Fitting a Minibinder to a Bacterial DUF4291 Protein

A surface that mixes charged and aromatic side chains poses a double problem. A binder must cover the rings closely, yet every polar group it buries gives up water and needs a new partner. The site considered here, on a bacterial DUF4291 domain-containing protein, was such a surface, with arginines and lysines scattered among tryptophans, tyrosines and acidic residues.

Target sequence: MNDQGKLRIDTASYSEQVLRWPESGRHILAQHDDDTILVYQAYRPAIGLFAAQHGYFGGDFKYTRMSWIKPNFLWMMYRSDWGRSEGQEVILAIRLRRTFFDSLLQQTVPSSFTSALYSDHDEWKAAVGRSNVRLQWDPDHTPTGHKCERRAIQLGLRGETLEAYGKHEALEIINVSDFVAEQREHIGSWKSGTLVTPAERVYVPADCNIADHLGLNVQS

Starting minibinder, 91 residues: MSEFYRRGLPSEQTDDLYEILFTGGSSEDVARVLRENADGSDREAAVLGRNVAIFYGRIIEDYDEEHVEAAREWRRVAEDFAEKYERRYLR

Modelled complex:
């Protein structure tokens, strides 16, 4: 069997998928199964092509810088302008073990103070200083860039956690740039069913304490 | 829109700007990113400053109040940086 040219990500019509997604709140939209989950990054060719070729991050990639990952595709598309932004032309899908991904979620410290988790600002800032994983909840967006009521997650990785992620934990790194370029021609016609995106659904961590820590909403 | 906005920002730079914003950084950290990445011509430095200002403009538009006050200040830092270099090559 010849796998050349075959996309190794499940896809579905955006107009059908969006009907099943929560309209608001903190939810992790991702492609996942019992064992694995996809996350996305976008890089310039020197970094992105190296990673796709080698199955790990190296070459011009710097482990001394915090790197941000996003499990939902449309958040990555909003960030990268569907791969058109200079320096973000290579879109990568990275397959991780769910146990590793949940370990990232467990390590998170939010990007702003919340009394739900910390007694005061000093406690929060100390936690920021000790943590290898930063959590940010951003607005999600439609394919055309309109802000949603739904929130989208991104995780900033540094230190030993970034080294584990970039050197050892990726099960595969897939260059999806050609897929992105093809599909962005259909952004304006998404209602006709021509826009195809990775198949995504709400991801729920195995440990409910992780969900509570993140402030995940209940899917209604 | 000015042609200064055509380059965008490489992910290395946006990752640094996210870290500064989301770990409680300062305007001096933003100024440092600008200085460290302004190793080309005056035109290239001005483009960098304008693209960093656009980055913070997106933060201001997208978020209700979280991080917005810092983003407003830091957008001004990036705009001042861009204006400095524009004056040099536009004379």
């Amino acid at each position: 069997m010849n796998d050349q040219g075959k996309l190794r990500i499940d896809t579905a019509s955006y107009s059908e998928q969006v009907l099943r997604w929560p309209e608001s709140g903190r939810h992790i939209l991702a492609q996942h199964d019992d064992d694995t989950i996809l996350v996305y990054q976008a890089y310039r060719p020197a970094i992105g092509l190296f990673a796709a070729q080698h199955g790990y991050f190296g070459g011009d990639f710097k482990y001394t810088r915090m790197s941000w990952i996003k499990p939902n595709f449309l958040w990555m598309m909003y960030r990268s302008d569907w791969g058109r932004s200079e320096g973000q032309e290579v879109i990568l899908a990275i397959r991780l073990r769910r146990t590793f991904f949940d370990s990232l979620l467990q390590q998170t410290v939010p990007s702003s103070f919340t009394s739900a988790l910390y007694s005061d600002h000093d406690e929060w800032k100390a936690a920021v200083g000790r943590s290898n994983v930063r959590l940010q909840w951003d607005p999600d967006h439609t394919p055309t860039g309109h802000k949603c009521e739904r929130r989208a997650i991104q995780l900033g990785l540094r230190g030993e956690t970034l080294e584990a992620y970039g050197k050892h934990e990726a099960l595969e790194i897939i260059n999806v740039s050609d897929f992105v370029a093809e599909q962005r021609e259909h952004i304006g016609s998404w209602k006709s069913g021509t826009l195809v995106t990775p198949a995504e659904r709400v991801y729920v961590p195995a440990d409910c304490n992780i969900a509570d820590h993140l402030g995940l909403n209940v899917q209604s | 829109m000015s042609e200064f906005y055509r380059r965008g920002l490489p992910s290395e730079q946006t990752d640094d700007l996210y870290e500064i914003l989301f770990t409680g950084g300062s305007s001096e950290d933003v100024a440092r990113v600008l200085r460290e990445n302004a190793d080309g011509s005056d035109r290239e430095a001005a483009v960098l400053g304008r693209n960093v200002a656009i980055f913070y403009g997106r933060i201001i538009e997208d978020y209700d109040e979280e991080h917005v006050e810092a983003a407003r200040e830091w957008r001004r830092v990036a705009e001042d940086f861009a204006e400095k270099y524009e004056r040099r090559y536009l004379r």

All structures, and all the gains, losses and neutral effects described, were computed rather than measured. The binder laid its first helix along the site, with further contacts from the preceding loop and from the end of the third helix and the loop beyond it. Each step made one replacement in the parent, meaning the best design up to that point.

In the E12K variant, predicted recognition of the target was far poorer than in the parent. The binder's E12, in the first helix, had formed a salt bridge with target R44 and rested against I47 and R65. With lysine there, no reliable bound arrangement emerged. A positive charge placed between arginines probably replaced attraction with repulsion.

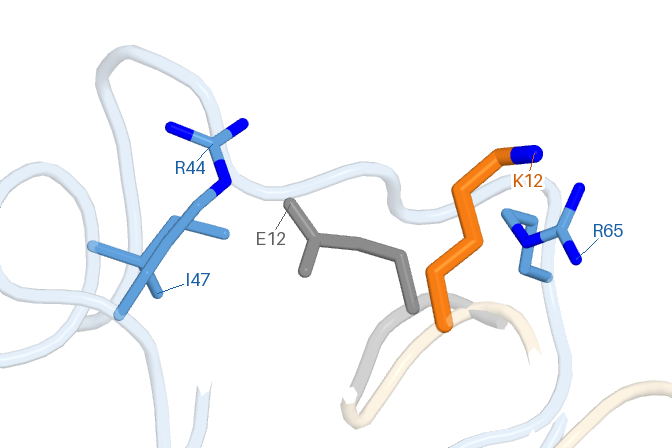
E12K beside target R44, I47 and R65, with the old side chain in gray, the new one in orange and target residues in blue. The close-ups each come from a single predicted structure, whose polar contacts are dashed; a bond that most other predictions lack is treated as absent in the text.

Consider next H67N, which hurt predicted binding. In the loop after the third helix, the binder's histidine had lain against target S111, whereas asparagine only grazed S111 and S112. Binder T23 also lost contact with target R134. The small amide presumably covered this patch less well than the ring.

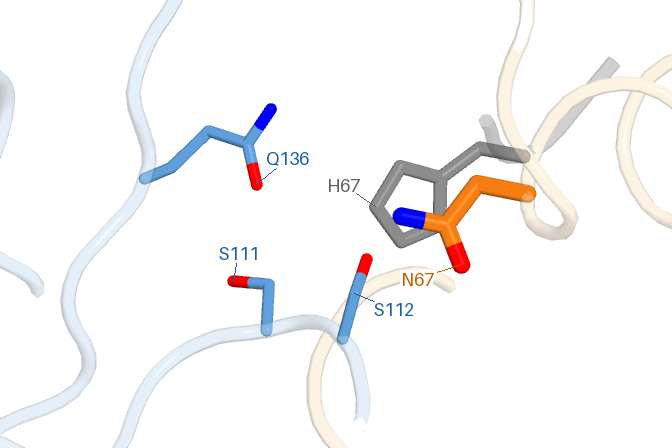
H67N with target S111, S112 and Q136.

With P10E, the modelled association seemed to deteriorate. The proline, just before the binder's first helix, had scarcely reached target E86 and G87. Glutamate met G87 and formed a salt bridge with R44, but binder E12 lost its packing against R44 and exchanged a backbone hydrogen bond to target R65 for a salt bridge. The new ion pairs may not have repaid the loss of proline's backbone rigidity.

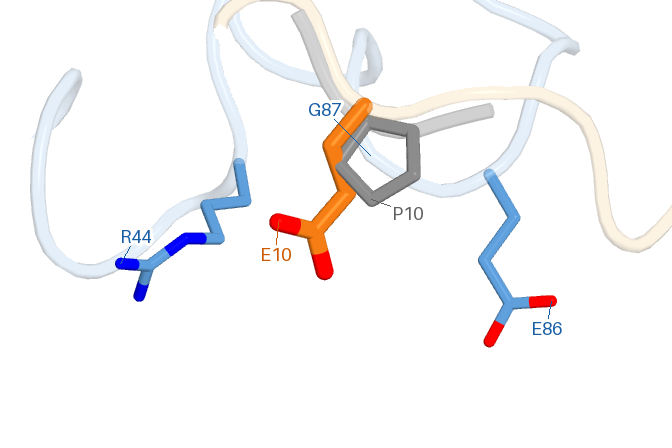
P10E with target R44, E86 and G87.

What T14E did to predicted binding was to improve it. Threonine, in the binder's first helix, had only brushed target Q88. The longer glutamate hydrogen-bonded to Q88 and formed a salt bridge with R79. That arginine also gained bonds to binder D15 and the S11 backbone, while losing its hydrogen bond to Y18. An acid able to reach R79 probably supplied a missing countercharge, and this variant became the parent.

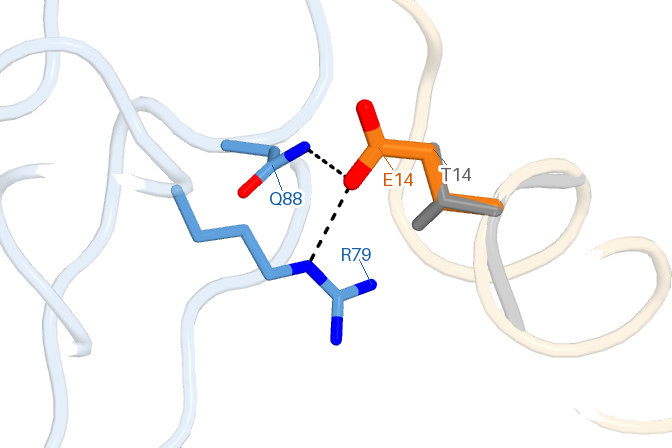
T14E with target R79 and Q88.

The E12N change greatly hurt predicted binding. Like lysine, asparagine left the binder without a dependable pose in place of glutamate's contacts with target R44, I47 and R65. Since asparagine is neutral, repulsion could not explain both results. The position appeared to need glutamate's negative charge, its reach, or both.

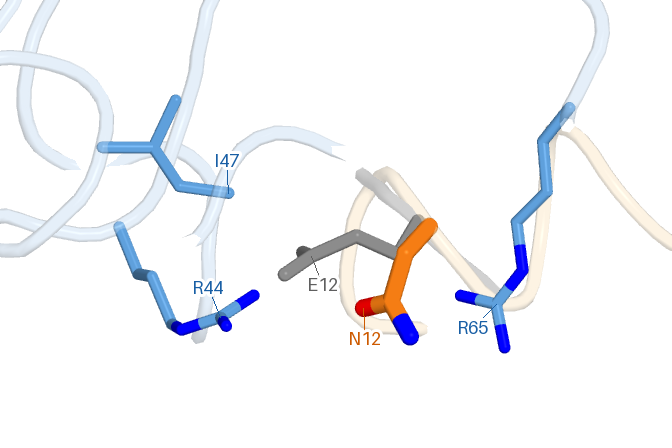
E12N with target R44, I47 and R65.

In the R7L variant, computed recognition fell far below that of the parent. From the binder's opening loop, R7 had formed a salt bridge with target E86. Leucine could offer no charge and made only glancing contact with S85. The binder's S11 backbone bond to R79 and E12 packing against R44 also disappeared, suggesting that the ion pair had helped to seat the start of the helix.

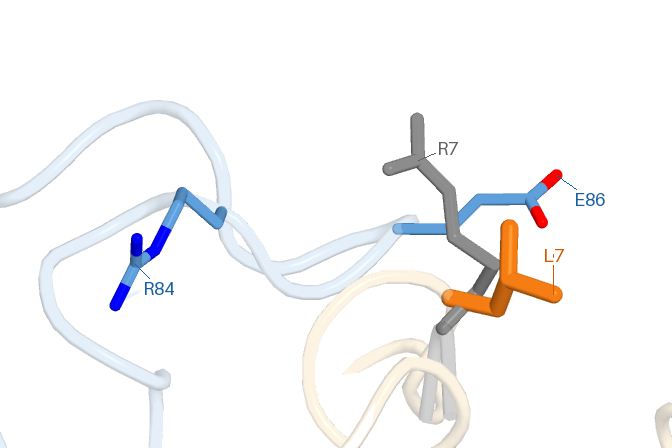
R7L with target R84 and E86.

Turning to G24E, the replacement helped predicted binding. Glycine, just past the binder's first helix, had hardly met target K125. Glutamate hydrogen-bonded to H121 and lay against W124. It probably suited this spot because its methylene groups could cover an aromatic surface while its tip found a polar partner. The variant, now T14E/G24E, became the parent.

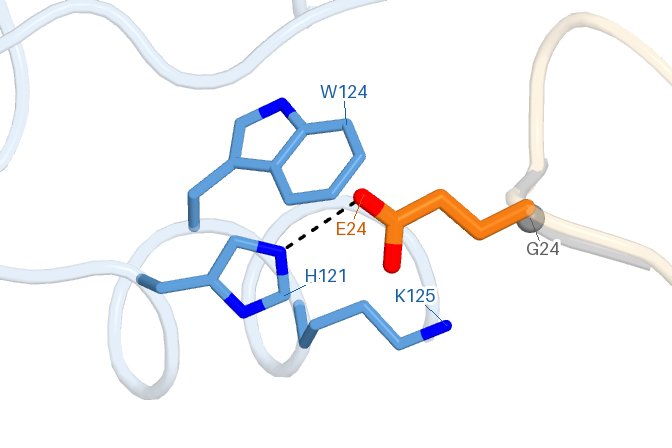
G24E with target H121, W124 and K125.

With T23S, the modelled association seemed to improve. At the end of the binder's first helix, threonine had touched target V128 and made a backbone hydrogen bond to K125. Serine gave up the V128 contact, kept the backbone bond and added a hydrogen bond to R134. The backbones of binder F22 and E24 gained bonds to R134 and K125, respectively, although E12 and D16 each lost a contact with R65. Removing a methyl group may have let the helix end settle into a better bonding geometry. T14E/T23S/G24E became the parent.

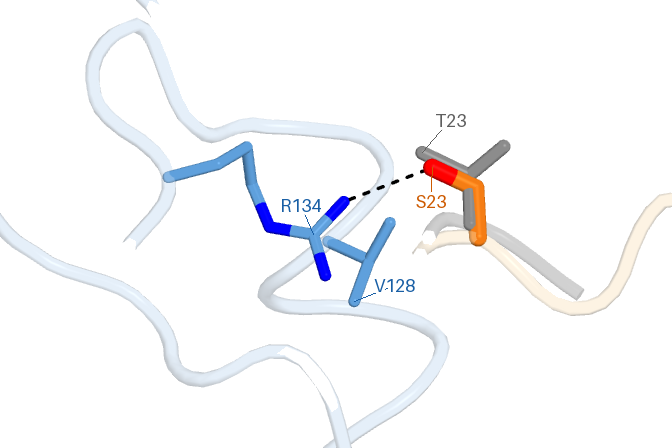
T23S with target V128 and R134.

The effect of E14D on predicted binding was a large reduction. Aspartate kept the hydrogen bond to target Q88 but lost the salt bridge with R79, presumably because it was one methylene shorter. Farther away, binder D64 lost salt bridges with target K147 and R151, and E24 lost its backbone bond to K125. Conserving charge had not conserved the interface.

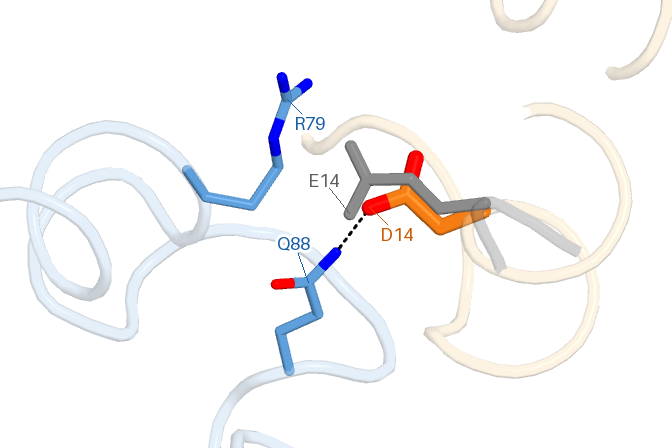
E14D with target R79 and Q88.

The F4Y change was neutral for predicted binding. Neither ring, in the binder's opening loop, made a lasting contact with the target, so the added hydroxyl apparently had nothing to contribute. The parent was retained.

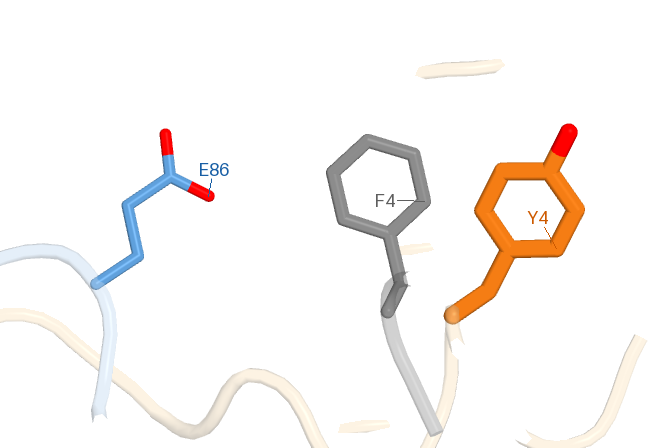
F4Y with target E86.

In the E14K variant, predicted recognition was poorer than in the parent. Lysine lay against target R79 and Q88, hydrogen-bonding to Q88 and the R79 backbone, but it put a positive charge beside the arginine. Binder L9 lost its backbone bond to Q88, while S11 gained a bond to that residue. Lysine's reach may explain why the penalty was milder than with aspartate. Of the residues tried here, only glutamate combined length with complementary charge.

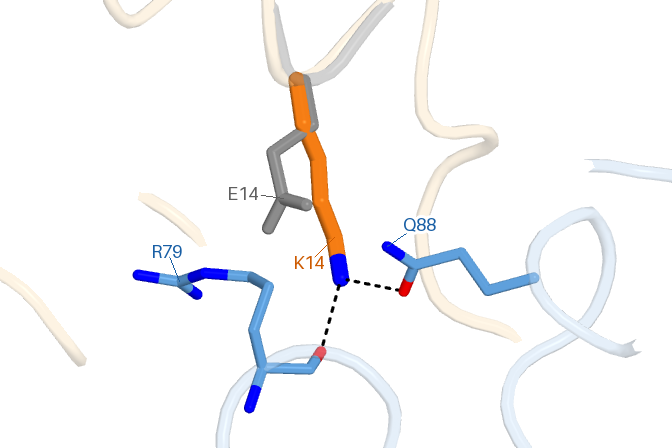
E14K with target R79 and Q88.

Next came D62Y, which severely hurt computed binding. In the binder's third helix, aspartate had hydrogen-bonded to target Y78 and H141 and, through its backbone, to K147. Tyrosine lost the Y78 bond, kept the others and spread across W75, Y78, D138, P139, H141 and K147. However, binder Y63 lost contact with P139, D64 its salt bridge with K147, and F22 its backbone bond to R134. The bulky ring probably won its contacts by displacing other parts of the binder.

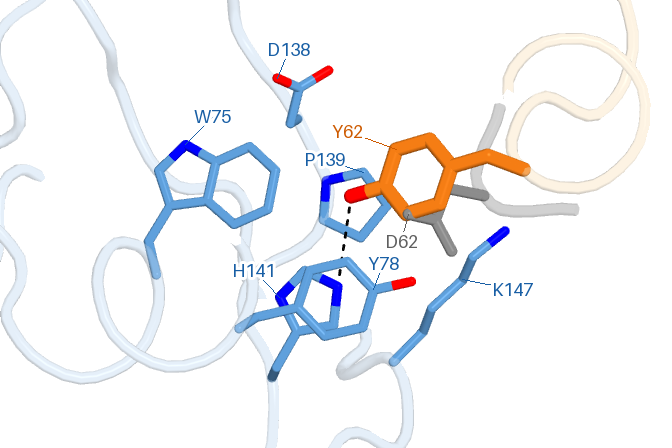
D62Y with target W75, Y78, D138, P139, H141 and K147.

With P10M, the predicted association seemed to weaken. Methionine lay against target R44 and G87, but binder D62 and Y63 lost packing against P139 and D138, respectively. Both glutamate and methionine had thus touched more of the target than proline and fared worse, which suggested that proline mattered for the shape of the loop.

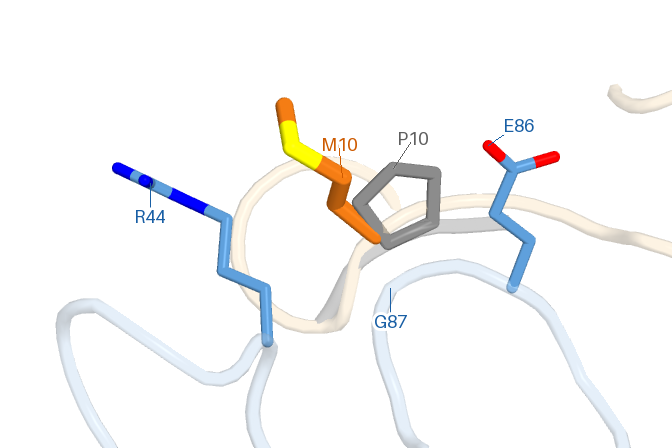
P10M with target R44, E86 and G87.

What E24L did to modelled binding was to reduce it. In this parent, the binder's E24 contacted target H121 and W124 and held K125 through both a salt bridge and a backbone hydrogen bond. Leucine nestled against W124, K125 and V128 but made none of the polar bonds, and binder S23 lost its backbone bond to K125. Hydrophobic contact alone was apparently a poor substitute.

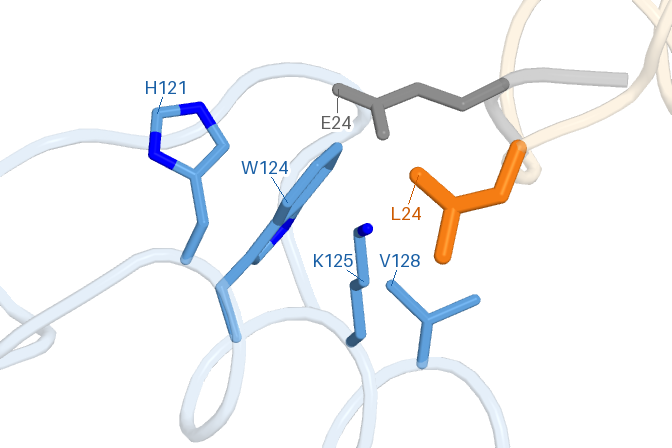
E24L with target H121, W124, K125 and V128.

The D15K change sharply hurt predicted binding. Aspartate, midway along the binder's first helix, had rested against target W68, and the lysine variant found no trustworthy placement. That contact alone did not explain so large an effect. A longer, positive side chain may have been hard to accommodate near R65 and R79, which D15 had contacted in earlier parents.

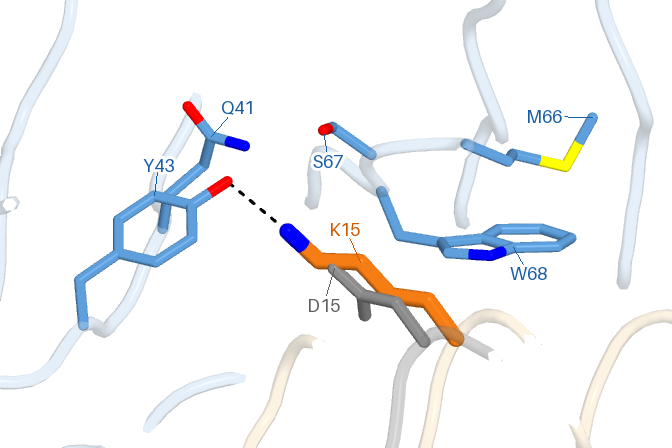
D15K with target Q41, Y43, M66, S67 and W68.

In the L9N variant, computed recognition was much poorer than in the parent. Leucine, in the binder's opening loop, had made a backbone hydrogen bond to target Q88. Asparagine could in principle do the same, yet no convincing complex was obtained. The contacts left this unexplained, though leucine may have supported the loop's conformation.

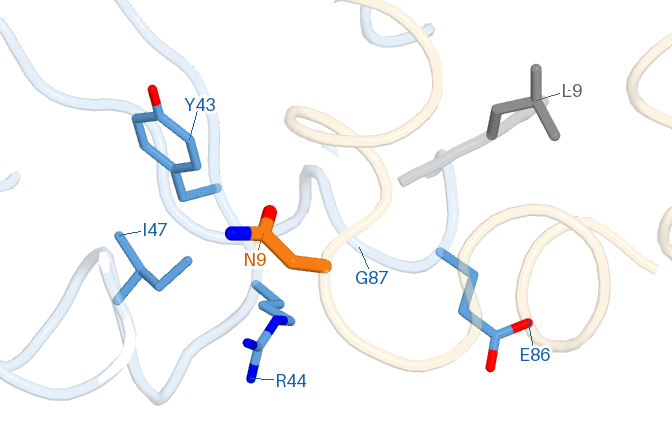
L9N, laid onto the parent's pose, with target Y43, R44, I47, E86 and G87.

As for Y63K, it hurt predicted binding. Just after the binder's third helix, tyrosine had hydrogen-bonded to target Q136 and D138 and covered D138 and P139. Lysine formed a salt bridge with D138 but abandoned Q136 and P139. Target K147 lost its bonds to binder D62 and D64, gaining one to the E61 backbone. A flexible ion pair probably could not replace a ring that both packed and positioned a hydroxyl.

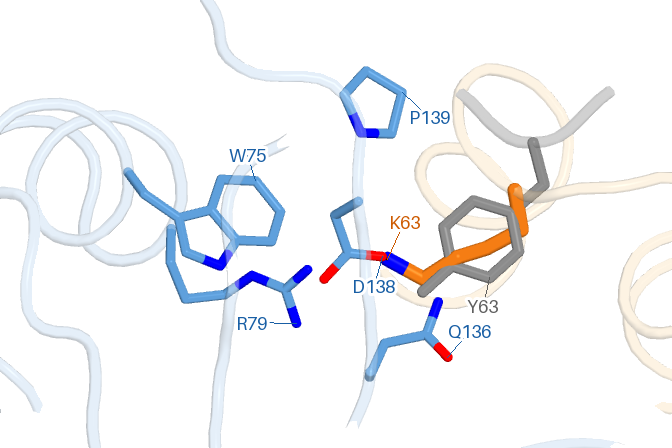
Y63K with target W75, R79, Q136, D138 and P139.

With F22M, the modelled association seemed to deteriorate greatly. Near the end of the binder's first helix, methionine retained phenylalanine's contacts with target W68, S111 and Q136 and its backbone bond to R134. Binder Y18, however, left R79 and hydrogen-bonded to D138 and Q154. The rigid ring may have fitted better against W68 and kept Y18 in place, although the contacts hardly accounted for the size of the loss.

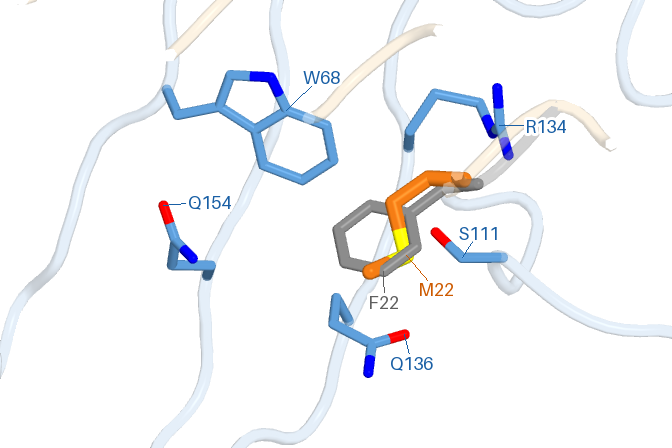
F22M with target W68, S111, R134, Q136 and Q154.

The best design overall was T14E/T23S/G24E, which was predicted to bind far better than the starting design and had a confidently modelled interface.

Final sequence: MSEFYRRGLPSEQEDDLYEILFSEGSSEDVARVLRENADGSDREAAVLGRNVAIFYGRIIEDYDEEHVEAAREWRRVAEDFAEKYERRYLR

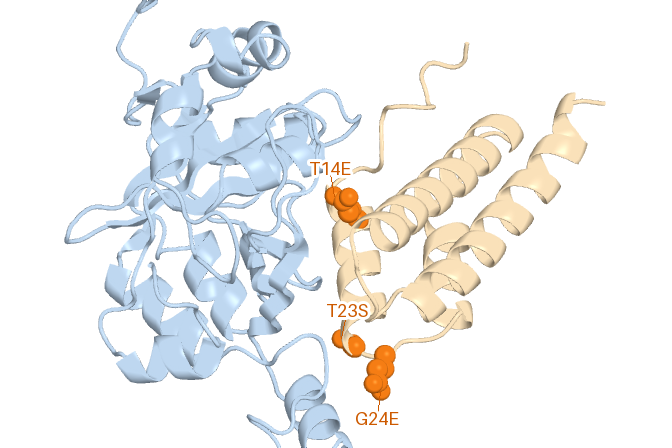
The final complex, with the target in pale blue, the binder in pale orange and side chains that differ from the start as orange spheres.

For this target, the predictions favored long acidic side chains where the binder faced basic ones: E12 at target R44, E14 at R79 and Q88, and E24 at H121, W124 and K125. They also favored the opposite pairing of binder R7 with target E86, and a small hydroxyl residue, S23, at R134. Rings were preferred at binder F22, against target W68, at Y63, over D138 and P139, and at H67, beside S111. Compact aspartates suited binder positions 15 and 62, while L9 and P10 were best left alone and position 4 accepted either ring tested.

The predictions disfavored lysine at binder positions 12, 14, 15 and 63, shorter side chains at 12 and 14, leucine at 7 and 24, and aromatic bulk at 62. Added contacts tended to be favored only when the replacement matched its partner in both chemistry and reach, with little disturbance to the rest of the interface.